# Reading a nanobody interface on HapK

The nanobody covers a mostly helical surface of HapK, a REDY-like protein from Hyphomicrobiales. Two stretches of the target chain form most of this patch, which mixes aromatic and aliphatic side chains with hydroxyl groups and charges.

Target sequence: MHKMYVMYNLKPGVTMEQYRLWSKEIDQRITPGQPGMIRFEIYEMLGSETGGEPFLQIVEDIEVEDFDAWMETTRQQGMAYVESTLPSLIDESSRKIMYGKRIVADLPHGSRPPVPSLGFK

Starting nanobody (VHH): QVQLVQSGGGLVQAGGSLRLSCAASVRLSNLLGMGWYRQAPGKQRELVADIFRKGLKNYADSGKGRFTISRDNAKNTVYLQMNRLKPEDTAVYYCHAIILSGGFQEAWGQGTQVTVSS

Predicted structure:
């Protein structure tokens, strides 16, 4: 199982409203149903820690069974269609893809801190 | 199955205009999107323009500013108006539609030759 991040800016002249519509109606309807997809979440980045603009507007937070198999899938059927529409929506030169695996801490099982409930429940 | 029937195309001099039409066998509201791809000899098929179910239009850079996609829901037809045609626009133009019904499905038109002479 691999974690993937796909990150990019919108093409100049493309509004976030146009991107959201495409994301909701096309990308998120097709991509989650493709072989090897585990989790597909799309984030509009709102800002930076310093209060300035984010350096990338969109982050795709993805989990796949295997990265190499997934990249092959992107050349097939529904993913090939999705990929064919991207050049008109995004700044391709800003697009970065990277993948990895979770670093797992050996934490005490069941040691999650309780939610404070004093005076509220 | 969705059937796509194309009309239009032909031979035109550079700087001229053509209008392509594509009629679908189903209501356009049943499709996720519809539009055109093109393929020149020895080249890969490439997107020209799409119009999505909610009316969002999408244009490839090669035709942006010269090509306009539109639809007529009453006629189940999508149109590509191509202006200021260049010899580089010479290709077979294919109507394309996408459906998400029991999975991703797509349909293609028969193809229409567009030839732009210099």
């Amino acid at each position: 199982m691999h974690k993937m991040y796909v990150m990019y800016n919108l093409k100049p002249g493309v509004t976030m409203e146009q991107y959201r519509l495409w994301s909701k109606e096309i990308d998120q309807r097709i991509t989650p149903g493709q072989p090897g997809m585990i989790r597909f979440e799309i984030y509009e980045m709102l800002g930076s820690e310093t209060g300035g603009e984010p350096f990338l507007q969109i982050v795709e937070d993805i989990e796949v069974e295997d990265f190499d198999a997934w990249m092959e899938t992107t050349r097939q059927q529904g993913m090939a269609y999705v990929e064919s529409t991207l050049p008109s929506l995004i700044d391709e030169s800003s697009r970065k893809i990277m993948y990895g695996k979770r670093i797992v801490a050996d934490l005490p099982h069941g040691s999650r801190p309780p939610v404070p409930s004093l005076g509220f429940k | 199955q969705v059937q796509l029937v194309q009309s239009g195309g032909g031979l035109v001099q550079a700087g001229g205009s053509l209008r392509l039409s594509c009629a679908a066998s189903v209501r356009l509201s049943n499709l996720l999107g519809m539009g055109w791809y093109r393929q020149a000899p020895g080249k890969q098929r490439e997107l020209v323009a799409d119009i999505f179910r909610k009316g969002l239009k999408n244009y490839a850079d090669s035709g942006k500013g010269r090509f306009t996609i539109s639809r007529d829901n009453a006629k189940n037809t999508v149109y590509l108006q191509m202006n200021r045609l260049k010899p580089e626009d010479t290709a077979v133009y294919y109507c394309h539609a996408i459906i998400l019904s029991g999975g991703f499905q797509e349909a293609w038109g028969q193809g229409t030759q567009v030839t732009v002479s210099s």

Residues are numbered sequentially along each chain, without an antibody numbering scheme. Every structure and binding effect here is computed rather than measured.

In the starting model, CDR1 touches target I26, CDR2 reaches from target L21, W22 and E25 across to Y81 and S88, and CDR3 lies over target R29, I30 and Y81. The framework meets target K11, S84 and T85. All substitutions are in the binder, and each design is built from and compared with the working design, the best so far.

## CDR3 and CDR2 against the helices

What happens with F52L+F104H, one substitution in CDR2 and one in CDR3?

Prediction: This design is expected to be a far weaker binder. Binder F52 rests on target W22 and I26, while binder F104 lies against target I30, Q77, G78 and Y81. The variant cannot be placed reliably. Histidine may be too polar for the latter patch, but the two effects are not separated.

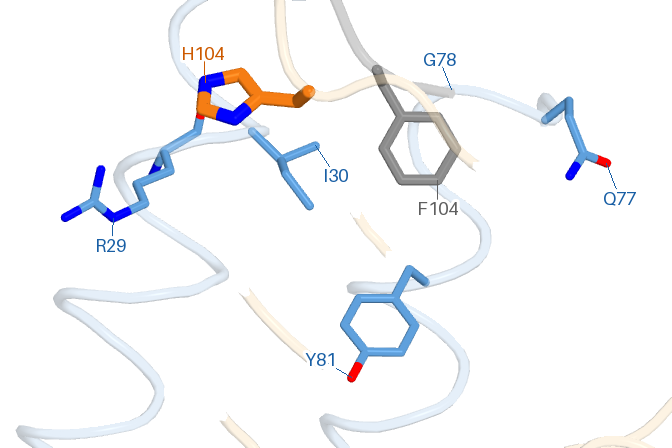
F104H beside target I30, Q77, G78 and Y81, with the old side chain gray, the new one orange and target residues blue. Here and below, any dashes link polar atoms that lie close in one sampled model; some don't hold up in repeat predictions, and the text doesn't count them.

How does L100R fare in CDR3?

Prediction: Modelled affinity is lower. Binder L100 leans on target R29, and with arginine there the binding geometry is uncertain. Repulsion between neighbouring positive charges is a plausible cause.

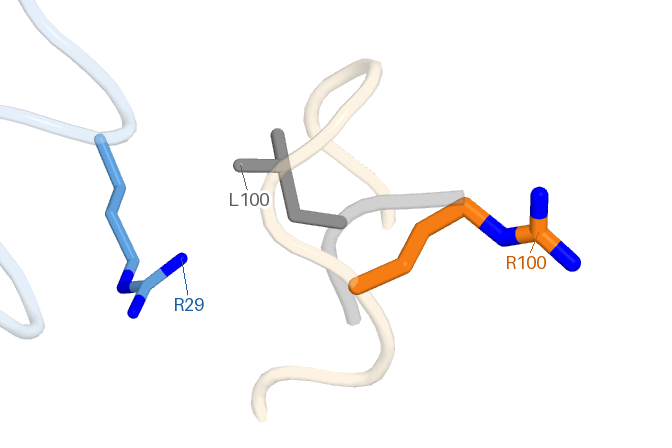
L100R next to target R29.

What follows from L56T+H96D?

Prediction: The pair comes out far behind in the calculation. Binder L56 covers target L21 and W22, and binder H96 meets target Y81. No dependable complex emerges with the shorter, polar replacements, either of which could leave nonpolar surface poorly covered.

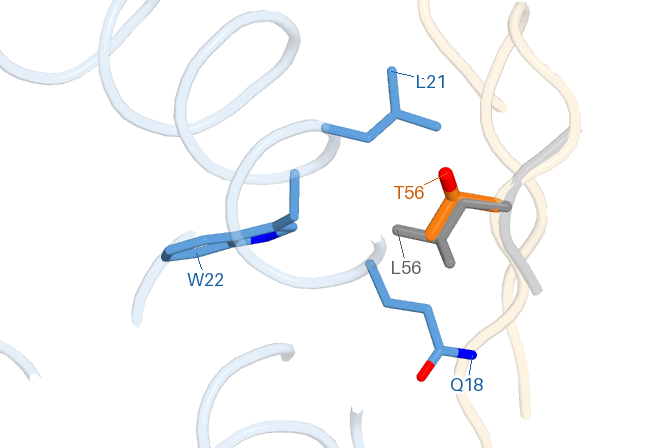
L56T overlaid on the working design's pose, near target Q18, L21 and W22.

And L56Q alone?

Prediction: Computed affinity is much lower, and the binder's placement is unresolved. Glutamine has ample reach but brings an amide where leucine touches target L21 and W22. This single substitution suggests that the site prefers a hydrophobic partner.

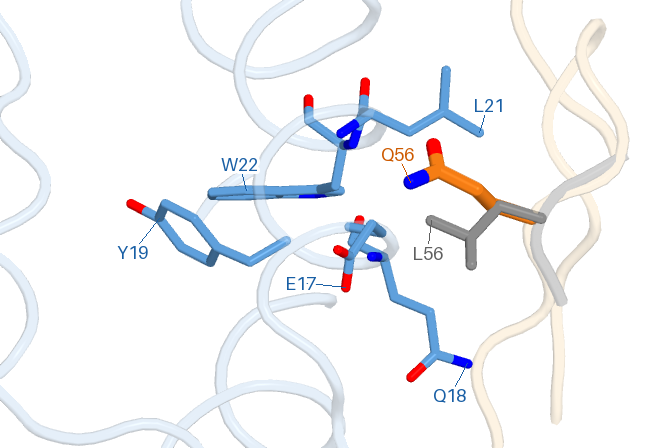
L56Q overlaid on the working design's pose, among target Q18, L21 and W22.

What does trimming two hydrophobic side chains with F52L+I98V do?

Prediction: A stronger binder is expected, and this becomes the working design. Binder L52 still touches target W22 and I26, and binder V98 still touches target Y81, so the contacts do not explain the gain. Since L52 is tolerated here, suspicion in the first design shifts toward F104H, without proof.

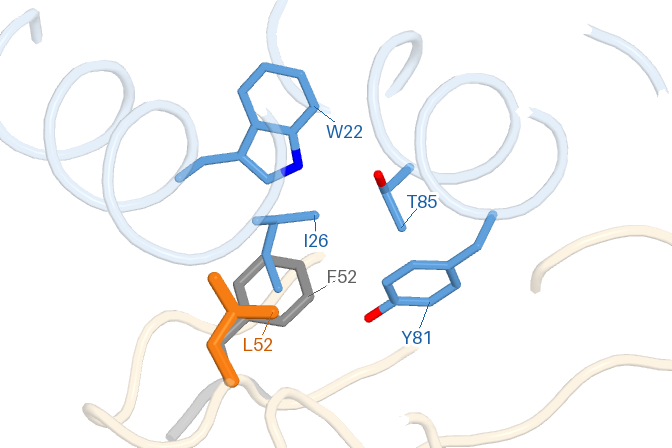
F52L with target W22, I26, Y81 and T85.

## Around target E25, I26 and R29

How does K54N in CDR2 compare?

Prediction: It comes out behind in the model. Asparagine keeps lysine's contact with target L21 and E25 but cannot form its salt bridge to E25. The missing charge is the likely cost.

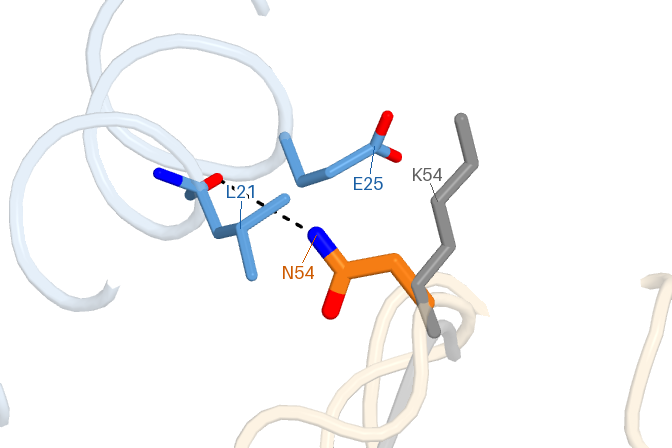
K54N beside target L21 and E25.

What about L32Y+L52F, which adds a ring in CDR1 and restores one in CDR2?

Prediction: Expected affinity is far lower. In the working design, binder L32 touches target I30, and binder L52 touches target W22 and I26. The rings may crowd this surface, though there is no trustworthy pose to show it.

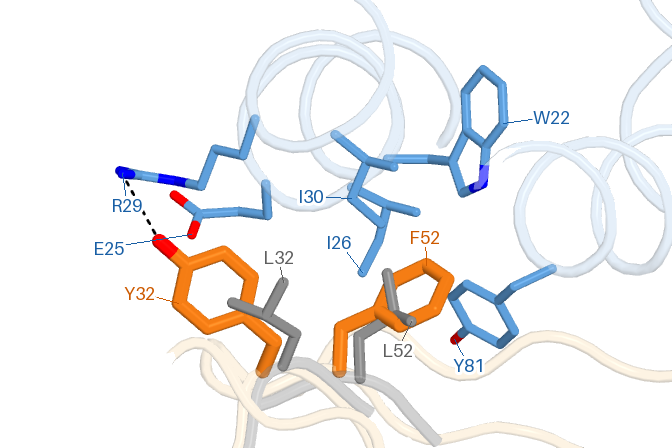
L32Y+L52F near target W22, I26, R29 and I30.

Where does G33P+D50L land?

Prediction: It is expected to be a weaker binder. Binder G33 only grazes target Y81, whereas proline sits against both I26 and Y81. Binder position 50 trades its hydrogen bond to target Y81 for contact with T85, and binder L52 gains target L21. However, binder K54 loses target E25, salt bridge included, and binder L56 leaves target W22. The new packing apparently fails to repay these losses.

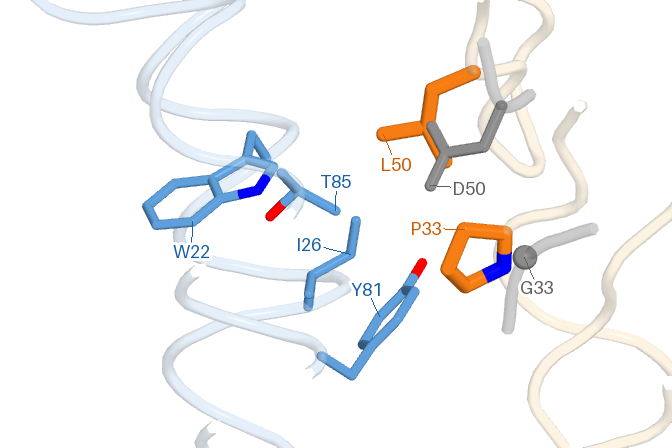
G33P+D50L with target W22, I26, Y81 and T85.

What is the effect of L31F+L100H?

Prediction: Modelled affinity is higher, and both substitutions join the working design. Binder position 31 makes no lasting target contact before or after. Where binder L100 simply rests on target R29, histidine hydrogen-bonds to that residue's backbone and touches target I30. Binder L32 also regains target I26. Unlike the arginine tried earlier, histidine is mostly neutral, which may let it bond beside a positive charge, although an indirect contribution from L31F remains possible.

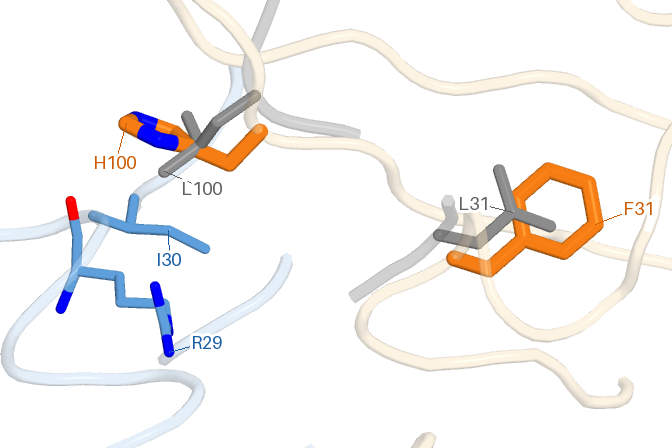
L31F+L100H with target R29 and I30.

## CDR2 and the surfaces around target W22 and Y81

How does the interface respond to K54H+F104W?

Prediction: The design falls far behind in the calculation and has no credible pose. Histidine is unlikely to sustain binder K54's salt bridge to target E25. Tryptophan may also be too large for the place binder F104 occupies among target I30, Q77, G78 and Y81.

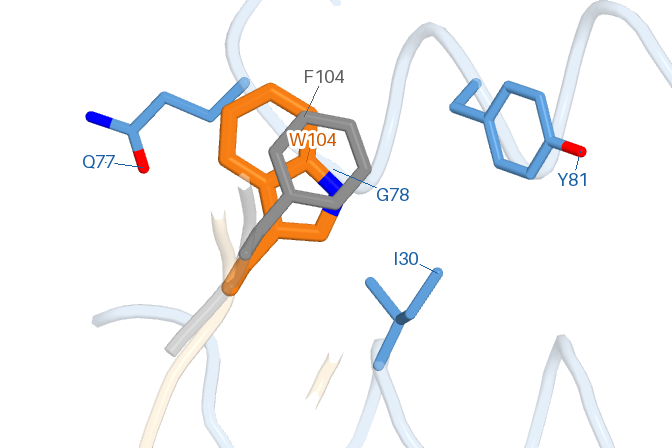
F104W beside target I30, Q77, G78 and Y81.

What comes of L56M+N58E?

Prediction: A much weaker binder is expected. Binder L56 now touches target Q18, L21 and W22, and binder N58 hydrogen-bonds to target S88. The variant's contacts cannot be assigned. Methionine's flexibility could be costly, as could placing glutamate's charge near target L89.

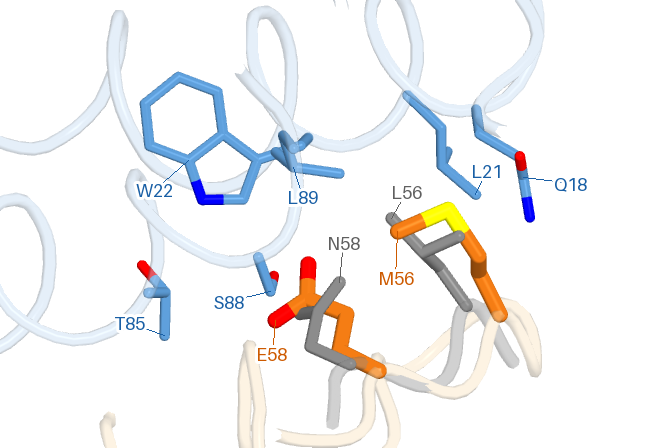
L56M+N58E with target L21, W22, S88 and L89.

What if the substitutions are L56Q+F104S?

Prediction: Computed affinity is far lower, with no settled binding arrangement. L56Q again puts an amide by target L21 and W22, while serine removes the ring that covers target I30 and Y81. Because L56Q alone is already very costly in the starting design, this says little about serine itself.

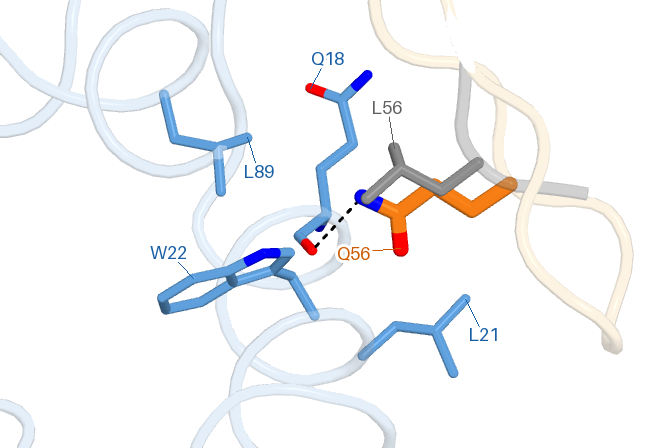
L56Q near target Q18, L21, W22 and L89.

How does L52K+K54R perform?

Prediction: It trails far behind in the model, and its position on HapK is uncertain. Arginine retains the charge that binder K54 offers target E25, though in a different shape. Lysine at binder position 52 brings a charge against target W22 and I26, where shedding water would be expensive. That seems the likelier problem, but it is not isolated.

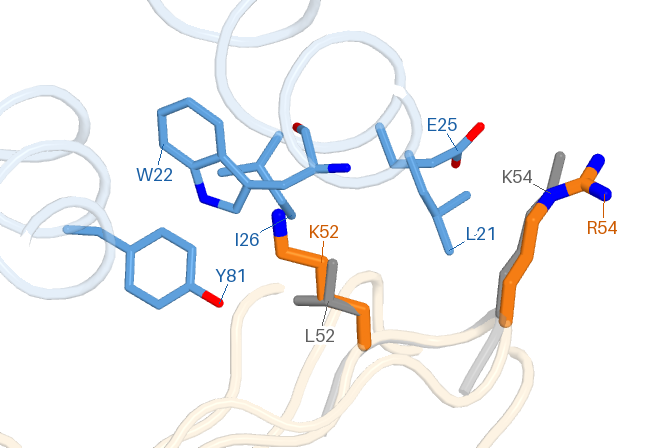
L52K+K54R overlaid on the working design's pose, by target L21, W22, E25 and I26.

What does K54V do by itself?

Prediction: Expected affinity is much lower. Valine still touches target L21 and E25, but the salt bridge disappears, as does binder N58's hydrogen bond to target S88. Together with K54N, this suggests that neither a short polar nor a short hydrophobic side chain replaces lysine's charge and reach.

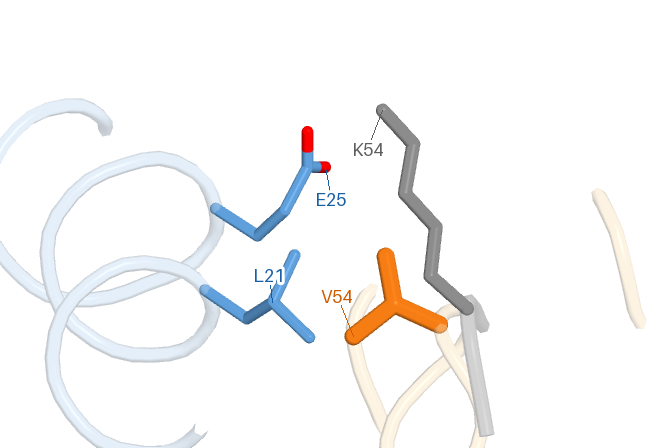
K54V beside target L21 and E25.

And D50E+L56V, which lengthens one side chain and shortens another?

Prediction: This is expected to be a far weaker binder. Binder E50 keeps the hydrogen bond to target Y81. Binder V56 still meets target Q18 and L21 but misses W22, and binder N58 loses its bond to target S88. Keeping each residue's chemical class is apparently not enough when its length changes.

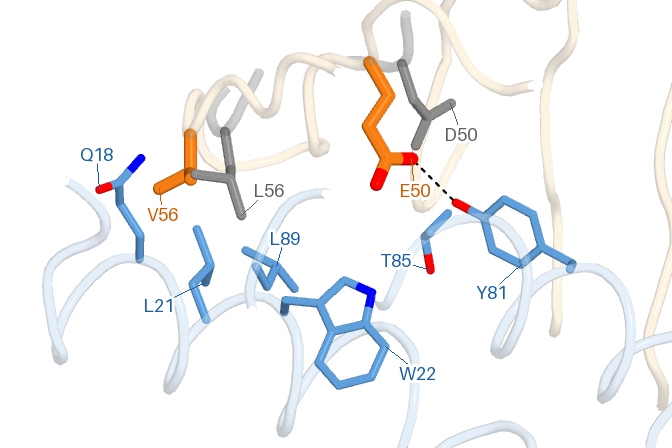
D50E+L56V with target Q18, L21, W22 and Y81.

Where does K54I+N58Y stand?

Prediction: It comes out far behind in the calculation. Binder Y58 exchanges a hydrogen bond for contact with target W22, S88 and L89. Binder I54 stays against target L21 and E25 without a salt bridge. Meanwhile, binder L52 and L56 both lose target W22, and binder L32 loses target I26. Tyrosine may displace its neighbours, but the lost charge could also account for the result.

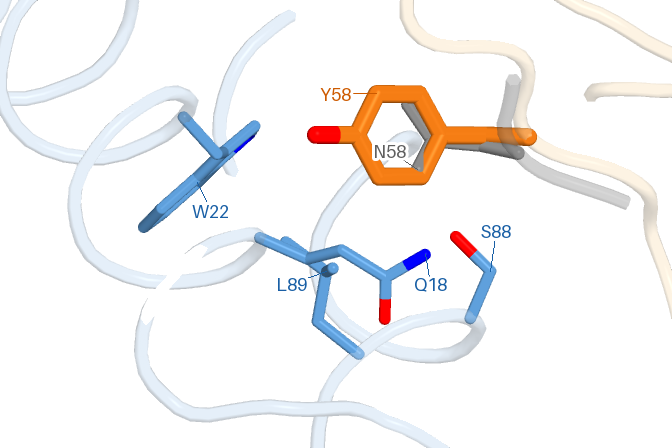
N58Y among target Q18, W22, S88 and L89.

## CDR1 and CDR2, from target I26 to L89

What happens in CDR1 with L32F+G33N?

Prediction: Modelled affinity is far lower. Binder L32 now lies against target I26 and R29, with binder G33 just brushing target Y81. Both replacements add bulk and may not fit, though the variant's pose is too doubtful to confirm a clash.

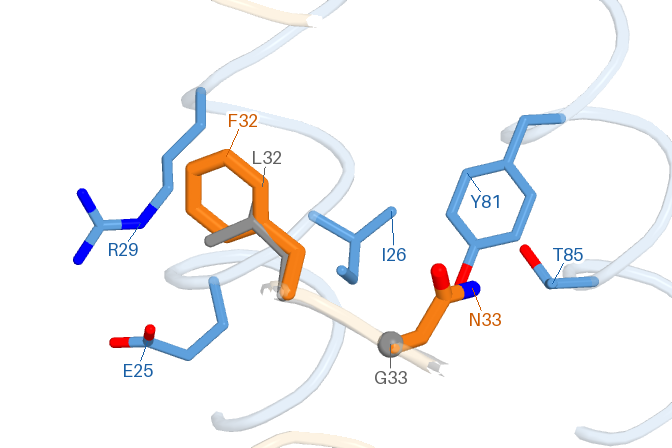
L32F+G33N overlaid on the working design's pose, near target I26, R29 and Y81.

How does L32Q+L56Y turn out?

Prediction: Much weaker binding is expected, and no reliable complex is found. Glutamine puts a polar group where binder L32 meets target I26 and R29. Tyrosine puts a broad ring where binder L56 meets target Q18, L21 and W22. Either could spoil the fit.

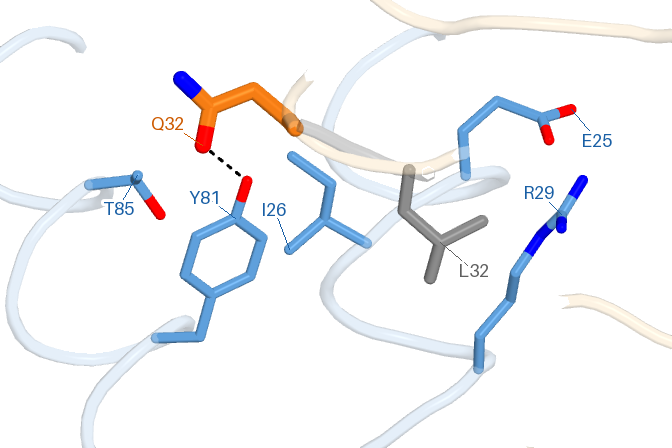
L32Q beside target E25, I26 and R29.

What does N58L do on its own?

Prediction: Computed affinity is far higher, and this becomes the working design. Binder position 58 gives up its hydrogen bond to target S88 and instead nestles against target T85 and L89. A surface hydrogen bond competes with water, so burying nonpolar surface may be worth more. Leucine does so without glutamate's charge or tyrosine's bulk, although those residues appear only in paired substitutions.

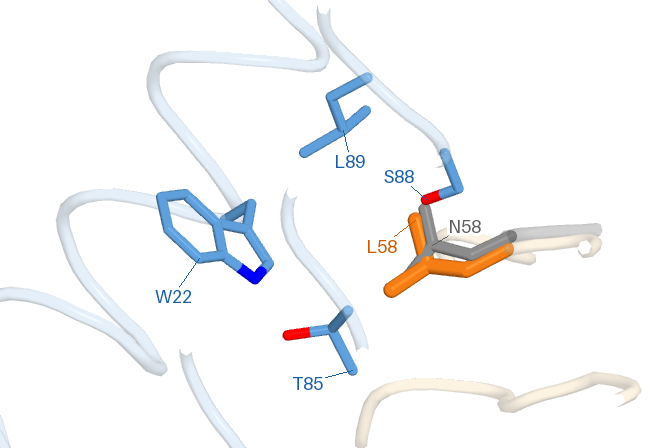
N58L with target W22, T85, S88 and L89.

## The whole interface

The best design overall carries L31F+F52L+N58L+I98V+L100H. It is expected to be a far stronger binder than the start, and its interface is modelled with confidence.

Final nanobody: QVQLVQSGGGLVQAGGSLRLSCAASVRLSNFLGMGWYRQAPGKQRELVADILRKGLKLYADSGKGRFTISRDNAKNTVYLQMNRLKPEDTAVYYCHAVIHSGGFQEAWGQGTQVTVSS

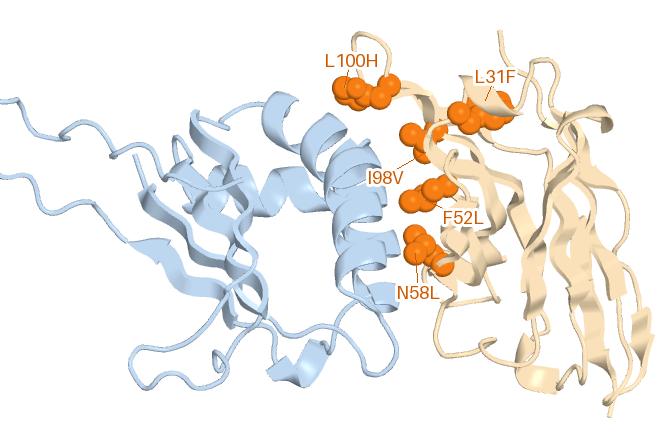
The final complex, with the target pale blue, the binder pale orange and side chains that differ from the start as orange spheres.

Against HapK, the predictions favor medium-sized hydrophobic side chains in CDR2: binder L52 on target W22 and I26, binder L56 on target L21 and W22, and binder L58 on target T85 and L89. Beside these, they favor a positive charge at binder K54 that reaches target E25. Single substitutions support the choices at 54, 56 and 58.

The evidence elsewhere comes mostly from pairs. The favored design has binder L32 against target I26 with a small G33 next to it, binder D50, H96, V98 and the F104 ring around target Y81, and binder H100 hydrogen-bonded to the backbone of target R29. In the framework, binder Y37 and L47 meet target S84, and binder D61 pairs with target K11, but these positions are untested.

The predictions argue against a polar residue at binder position 56, removing the charge at 54, and placing arginine at 100 beside target R29. More tentatively, they disfavor charge at 52, a shorter side chain at 56, added bulk at 32 and 33, and replacing the phenylalanine at 104.